# Side-chain swaps in a minibinder against an Actinomadura DUF3060 protein

The starting design was a 70-residue minibinder that lay along exposed strands of its target, a DUF3060 domain-containing protein from Actinomadura.

Target sequence: MPDGPSSDAASKAEAGKPAAKPKSQPKSQPKDKSRPVAKDGTNVHACLDARCEVEVRNGQEIQLDGRYGVEEIEVELNGGQATLFVRGNGSTAIASMATTQPGPATAINGVRISAYQVDHDRIILNISHA

Starting design: NSKLFDVKIVGDGPAPLHMLQINDDDDDEFYYYIYRPNSKGKLELVRKKRISKEDIEEVIKYMQEEFAEQ

Here is the predicted structure of the unmutated complex.
Amino acid sequence: MPDGPSSDAASKAEAGKPAAKPKSQPKSQPKDKSRPVAKDGTNVHACLDARCEVEVRNGQEIQLDGRYGVEEIEVELNGGQATLFVRGNGSTAIASMATTQPGPATAINGVRISAYQVDHDRIILNISHA
Amino acid sequence: NSKLFDVKIVGDGPAPLHMLQINDDDDDEFYYYIYRPNSKGKLELVRKKRISKEDIEEVIKYMQEEFAEQ
Repeated sequence: MPDGPSSDAASKAEAGKPAAKPKSQPKSQPKDKSRPVAKDGTNVHACLDARCEVEVRNGQEIQLDGRYGVEEIEVELNGGQATLFVRGNGSTAIASMATTQPGPATAINGVRISAYQVDHDRIILNISHA
Repeated sequence: NSKLFDVKIVGDGPAPLHMLQINDDDDDEFYYYIYRPNSKGKLELVRKKRISKEDIEEVIKYMQEEFAEQ
């Protein structure tokens, strides 16, 4: 049975009061400063529409549905740099860039791809389209 | 012809970026681009070179391992 484990971080809220209570500023944000966490975890299926943030490993392939002409992104890591193999419709673009700090990205048919290394063989890919 | 990628570099960075574009429909149209940061940290194109089909594998290997300036 596919039953996702529920997250237990619900804050204690006394429901039932109208908006008459003063708005306390909620400061109970998760502590994610020690290591960046991808919004979509390792679920690379989230990238099908070219809008995702996923953690991937060296050599992993990410499938897109091709709506912008990009069908696949493959990632290869080497020593603080990533090489992105971007494929679609008989074309390939290969970009190699440093992943040790956020900053540059390549945009292929408007699909913006950036990579930031979070571990020896793991990166977070951020994919978007304007 | 067919579906060439529209390729752009977005954002700034302190390190070079290398790009190779391959189009299977145009067997002889392989272009290699090197971008380097200028004094303001903006990546700008400093080299564009046509690559023969027989050199592609070696160029890819170079891009994957480490960029040495010539």

The binder's first strand paired with the backbone of target Ala105 and Ala107, and its second with target Thr92, Ile94 and Ser96. Binder Phe5 nestled among target residues including Val86, Ala93 and Ile108, while a helix presented Ile60, Met63, Gln64 and Phe67. Throughout, residues numbered 67 or lower belong to the binder, and higher ones to the target. None of these binders was made or assayed; all structures and binding effects are predictions.

## Methionine in place of Leu17, arginine in place of Ile60

With methionine in place of Leu17 and arginine in place of Ile60, the predicted effect was neutral. Met17 kept leucine's contact with target Met97 and also reached Pro104, whereas Arg60 largely gave up isoleucine's packing against Phe85 and Ile94. Gain and loss may have cancelled. The starting sequence remained the working design.

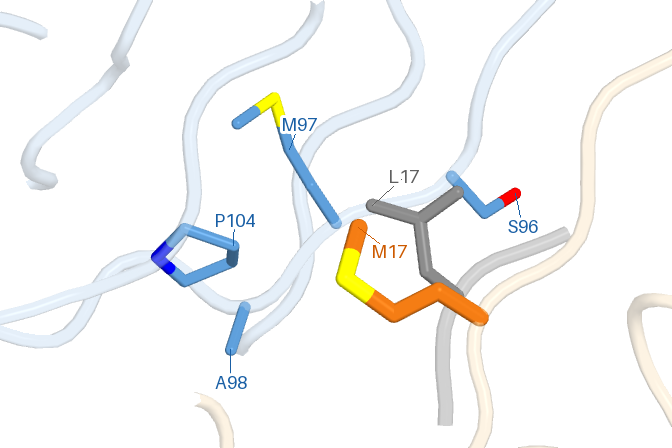
Methionine (orange) in place of Leu17 (gray), with target residues, including Met97 and Pro104, in blue. Each close-up shows one of several predicted models, with close polar atoms joined by dashes; the text follows the consensus of the predictions, so the two can differ.

## Aspartate in place of Met19

Aspartate in place of Met19 was predicted to destabilize the complex greatly and was dropped. Methionine had rested against target Ala95, and the mutant could not be placed reliably. A charge beside that nonpolar residue was a plausible cause.

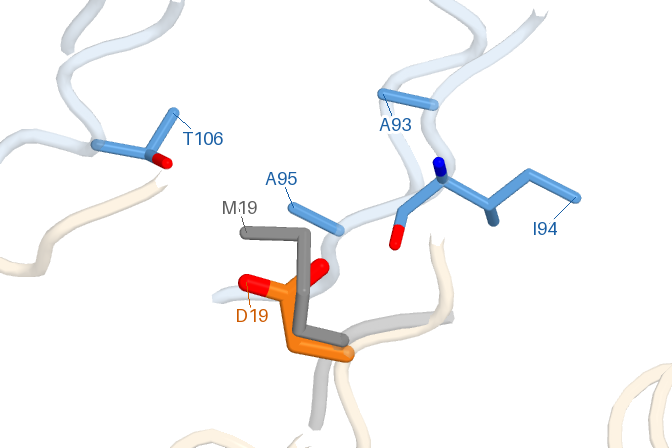
Aspartate in place of Met19, with target Ala93, Ile94, Ala95 and Thr106.

## Glutamine in place of Asn23, lysine in place of Met63

The mutant with glutamine in place of Asn23 and lysine in place of Met63 was expected to be a weaker binder. Position 23 stayed peripheral. Met63 had lain against target Ile94, Ala95 and Ser96, but lysine found no lasting contact, making it the likelier cause. Neither swap was kept.

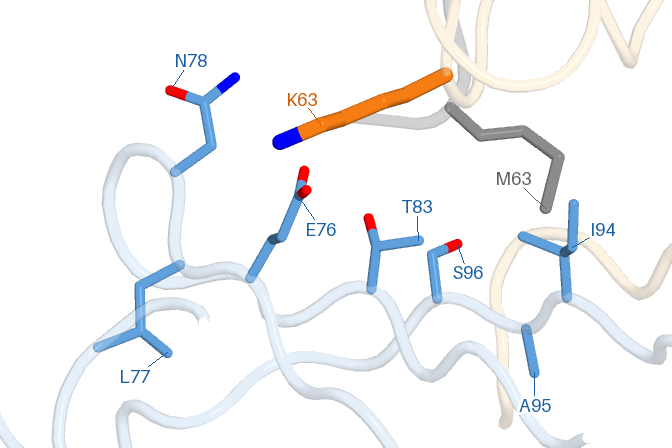
Lysine in place of Met63, with target residues including Ile94, Ala95 and Ser96.

## Lysine in place of Pro14, leucine in place of Gln21

Lysine in place of Pro14 and leucine in place of Gln21 had a positive predicted effect, and both entered the working design. Lys14 loosened proline's contact with target Gln101, while Leu21 settled against Ala93, which glutamine had only grazed. The new nonpolar contact may have helped, although the swaps were not separated.

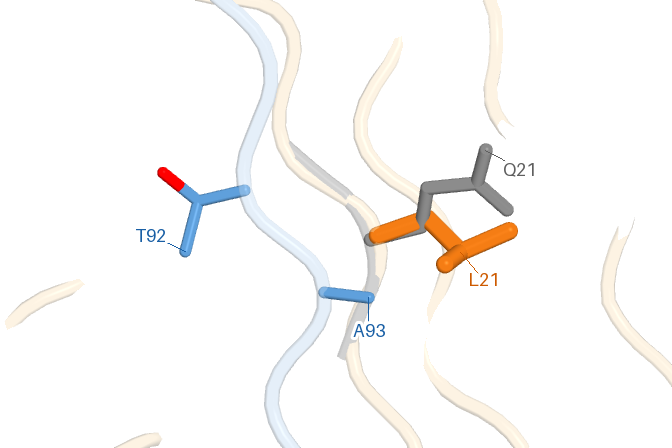
Leucine in place of Gln21, with target Thr92 and Ala93.

## Asparagine in place of Gln64

For asparagine in place of Gln64, the predicted effect was negative, so glutamine stayed. It had leaned on target Thr83, whereas asparagine scarcely reached Thr83 or Asn78. Being one methylene shorter probably left the amide too far away.

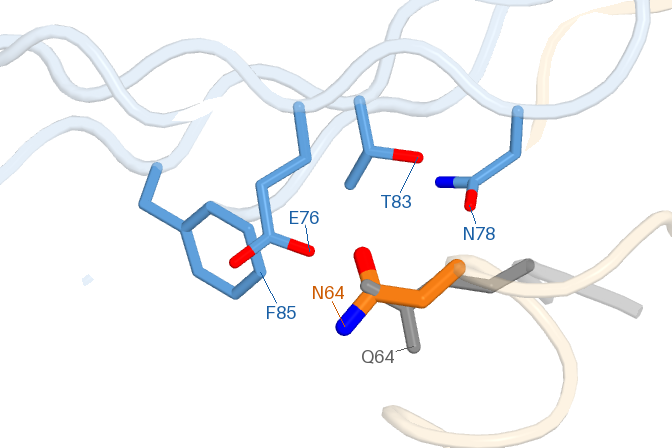
Asparagine in place of Gln64, with target Glu76, Asn78, Thr83 and Phe85.

## Tyrosine in place of Val7, phenylalanine in place of Leu20

Tyrosine in place of Val7 with phenylalanine in place of Leu20 was expected to give a much weaker binder and was discarded. Val7 had made only glancing contacts, but Leu20 had met target Ile94 through both backbone and side chain. No dependable binding arrangement emerged, perhaps because one or both rings were too bulky.

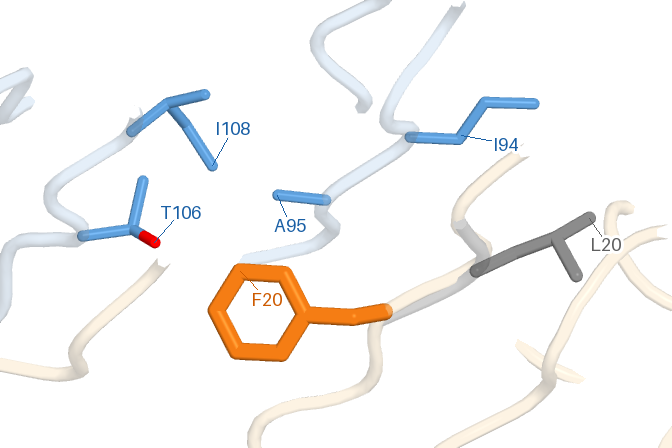
Phenylalanine in place of Leu20, with target Ile94, Ala95, Thr106 and Ile108.

## Threonine in place of Asp12, serine in place of Gly13

Threonine in place of Asp12 and serine in place of Gly13 were together predicted to stabilize the complex and were carried forward. Thr12, like aspartate, only skimmed the target, while Ser13 pressed against Pro104 more closely than glycine had. That contact, the removed charge or a stiffer loop could have contributed.

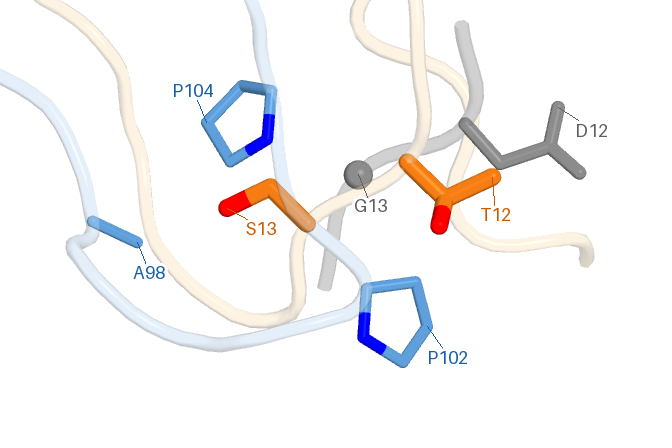
Threonine and serine in place of Asp12 and Gly13, with target Ala98, Pro102 and Pro104.

## Tyrosine in place of Phe5, tryptophan in place of Leu20

With tyrosine in place of Phe5 and tryptophan in place of Leu20, the predicted effect was strongly negative. Tyr5 left phenylalanine's broad site around target Gly88, Ala93 and Ile108 for Asn109. Trp20 still touched Ile94 but lost its backbone pairing. Either enlargement could have disturbed the fit, and neither was retained.

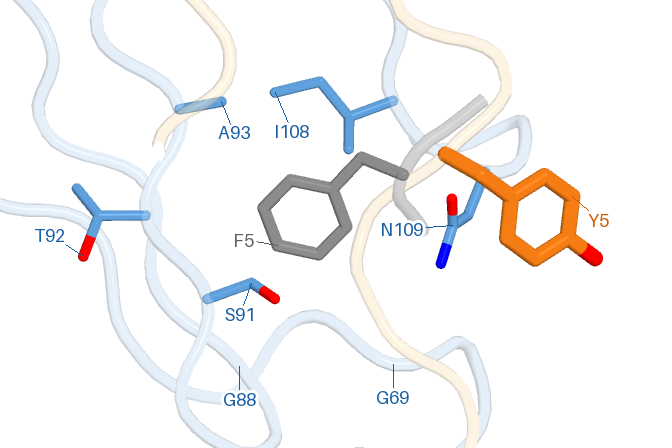
Tyrosine in place of Phe5, with target residues including Gly88, Ile108 and Asn109.

## Histidine in place of Phe5, tyrosine in place of Ile22

Histidine in place of Phe5, combined with tyrosine in place of Ile22, was predicted to destabilize the complex and was set aside. Tyr22 preserved the pairing and packing with target Thr92. His5 exchanged phenylalanine's packing for a backbone hydrogen bond to Asn109, suggesting that a polar ring suited this site poorly.

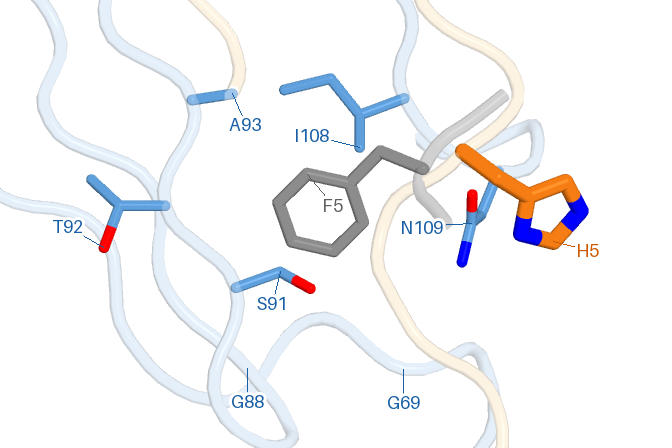
Histidine in place of Phe5, with target residues including Ala93, Ile108 and Asn109.

## Arginine in place of Lys3

Arginine in place of Lys3 left predicted binding about the same and was not adopted. Both residues hydrogen-bonded to target Ser91 through their backbone, which probably explained why exchanging these positive side chains mattered little.

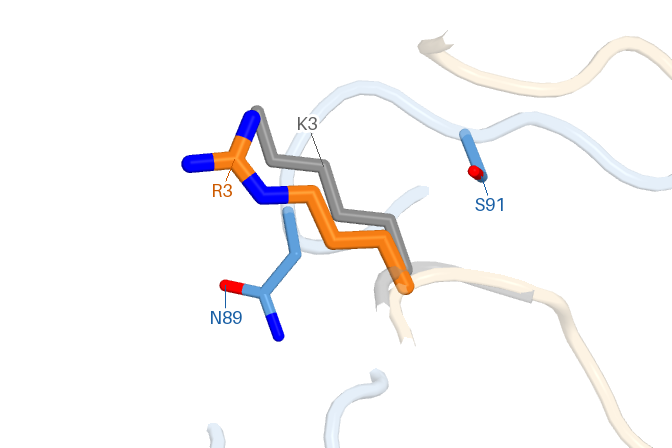
Arginine in place of Lys3, with target Asn89 and Ser91.

## Glutamine in place of Leu43

The mutant with glutamine in place of Leu43 was expected to be a far weaker binder, so leucine stayed. Both residues merely brushed target Pro104, and although Val7 lost contact with Ile108, the contacts did not explain so large an effect. Leucine may have supported the binder's own fold.

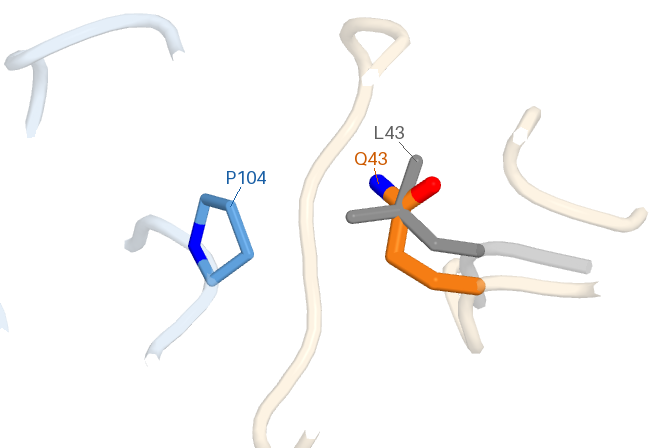
Glutamine in place of Leu43, with target Pro104.

## Tyrosine in place of Leu20

Tyrosine in place of Leu20 was predicted to destabilize the complex severely and was rejected. Pairing and packing with target Ile94 gave way, as did the backbone bond between His18 and target Ser96. This lone swap supported the inference that an aromatic ring here dislodged the second strand.

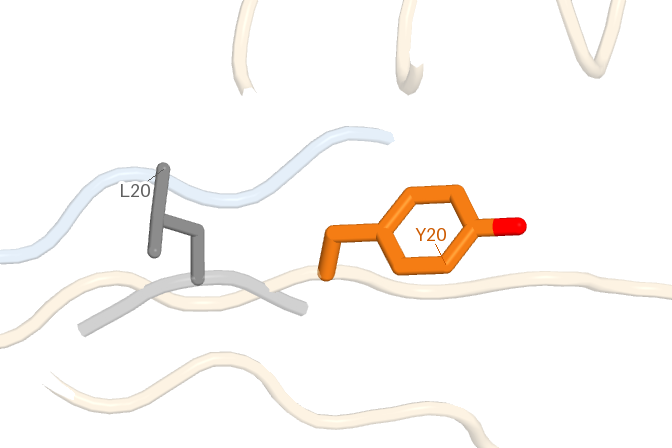
Tyrosine in place of Leu20, with the previous binder overlaid on the new pose and no target residue near enough to draw.

## Alanine in place of Val10

The predicted effect of alanine in place of Val10 was positive, and it joined the working design. Alanine kept the backbone bond to target Ala105 but shed valine's packing against Ala105 and Arg112. Thr12 gained a backbone bond to Gly103, and Phe5 reached Val86 and Asn109, so the smaller side chain may have let neighboring segments settle.

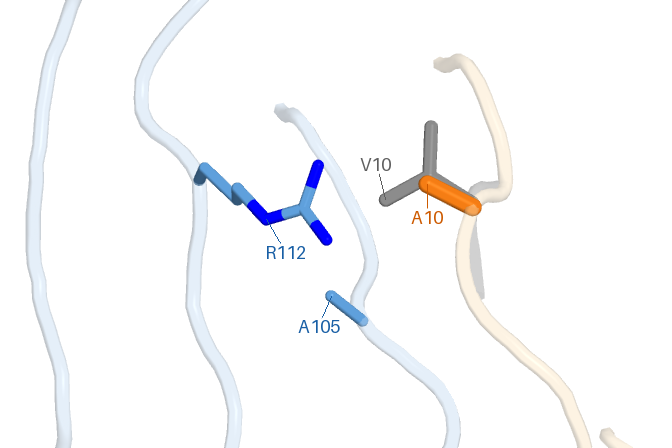
Alanine in place of Val10, with target Ala105 and Arg112.

## Valine in place of Ala10, isoleucine in place of Leu20

Valine in place of Ala10 with isoleucine in place of Leu20 was expected to bind about equally well, and the working design stood. Valine regained its packing on target Ala105 and Arg112, while Thr12 lost its bond to Gly103. Ile20 gave up packing against Ile94 but preserved the backbone pairing, which may explain why it was tolerated in this combination.

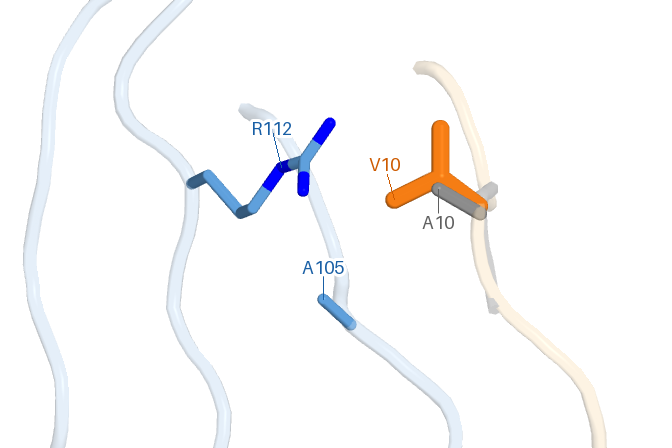
Valine in place of Ala10, with target Ala105 and Arg112.

## Phenylalanine in place of His18

Phenylalanine in place of His18 had a negative predicted effect and was not kept. It retained the backbone bond to target Ser96 and added packing there, so local contacts offered no explanation. Losses elsewhere may have mattered: Asp24 no longer paired with Gly90, and Phe5 withdrew from Val86 and Asn109.

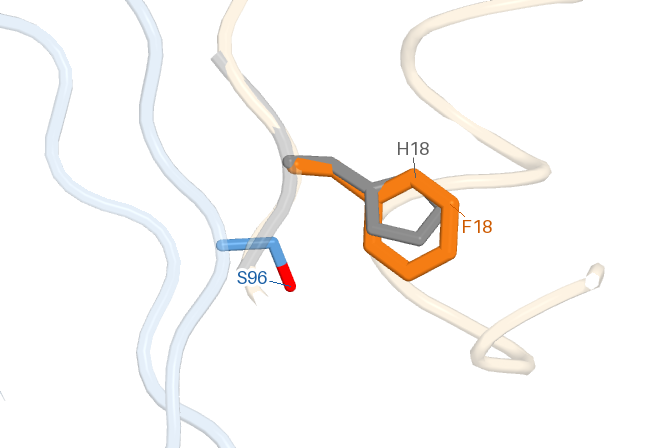
Phenylalanine in place of His18, with target Ser96.

## Arginine in place of Ala10, glutamate in place of Leu43

Arginine in place of Ala10 and glutamate in place of Leu43 were jointly predicted to destabilize the complex greatly, and both were dropped. Arg10 kept the pairing with target Ala105 and Glu43 contacted Pro104 more closely than leucine had, but Thr12 lost its bond to Gly103. Bulk at position 10 or polarity at position 43 could have been responsible.

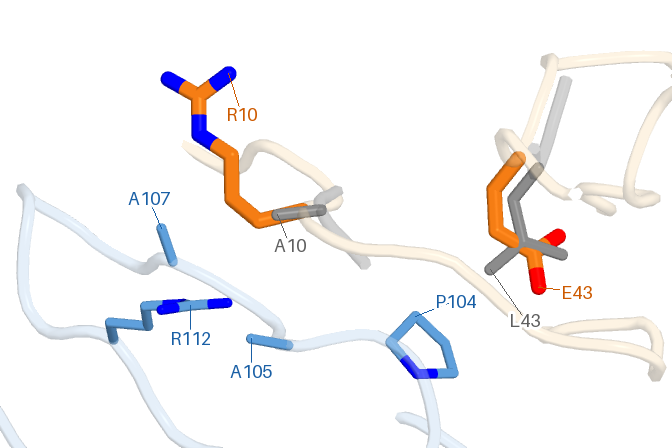
Arginine and glutamate in place of Ala10 and Leu43, with target Pro104, Ala105, Ala107 and Arg112.

## The final design and what the target favored

The best design carried Ala10, Thr12, Ser13, Lys14 and Leu21. Its interface was modelled with confidence, and it was expected to be a much stronger binder than the starting design.

Final design: NSKLFDVKIAGTSKAPLHMLLINDDDDDEFYYYIYRPNSKGKLELVRKKRISKEDIEEVIKYMQEEFAEQ

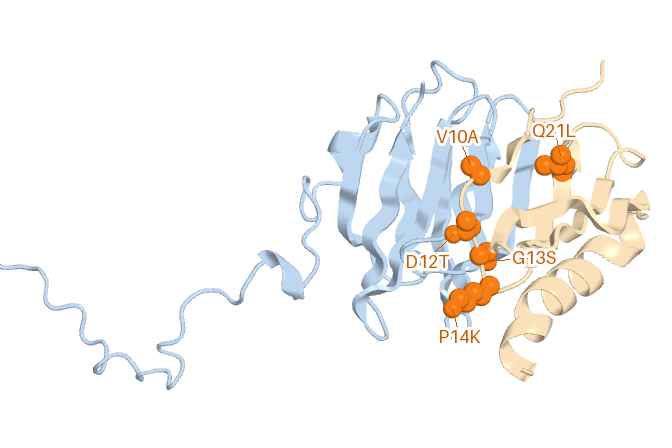
The final complex, with the target pale blue, the binder pale orange and the changed side chains as orange spheres.

The predictions favored intact backbone pairing along two stretches: binder positions 6 to 12 against target Asn109 to Gly103, and positions 18 to 24 against Ser96 to Gly90. Within that frame they preferred phenylalanine at 5, alanine at 10, histidine over phenylalanine at 18, methionine at 19 and an aliphatic residue at 20. Leu21 with Lys14, and Thr12 with Ser13, were favored as pairs. On the helix, Met63 supplied nonpolar packing, and Gln64 was long enough to reach target Glu76 and Asn78 in the final model.

The predictions argued most strongly against an aromatic ring at 20, aspartate at 19 and a polar replacement for Leu43, despite that residue's scant target contact. Polar rings at 5, arginine at 10 and lysine at 63 were also disfavored, though only in mutants carrying another swap.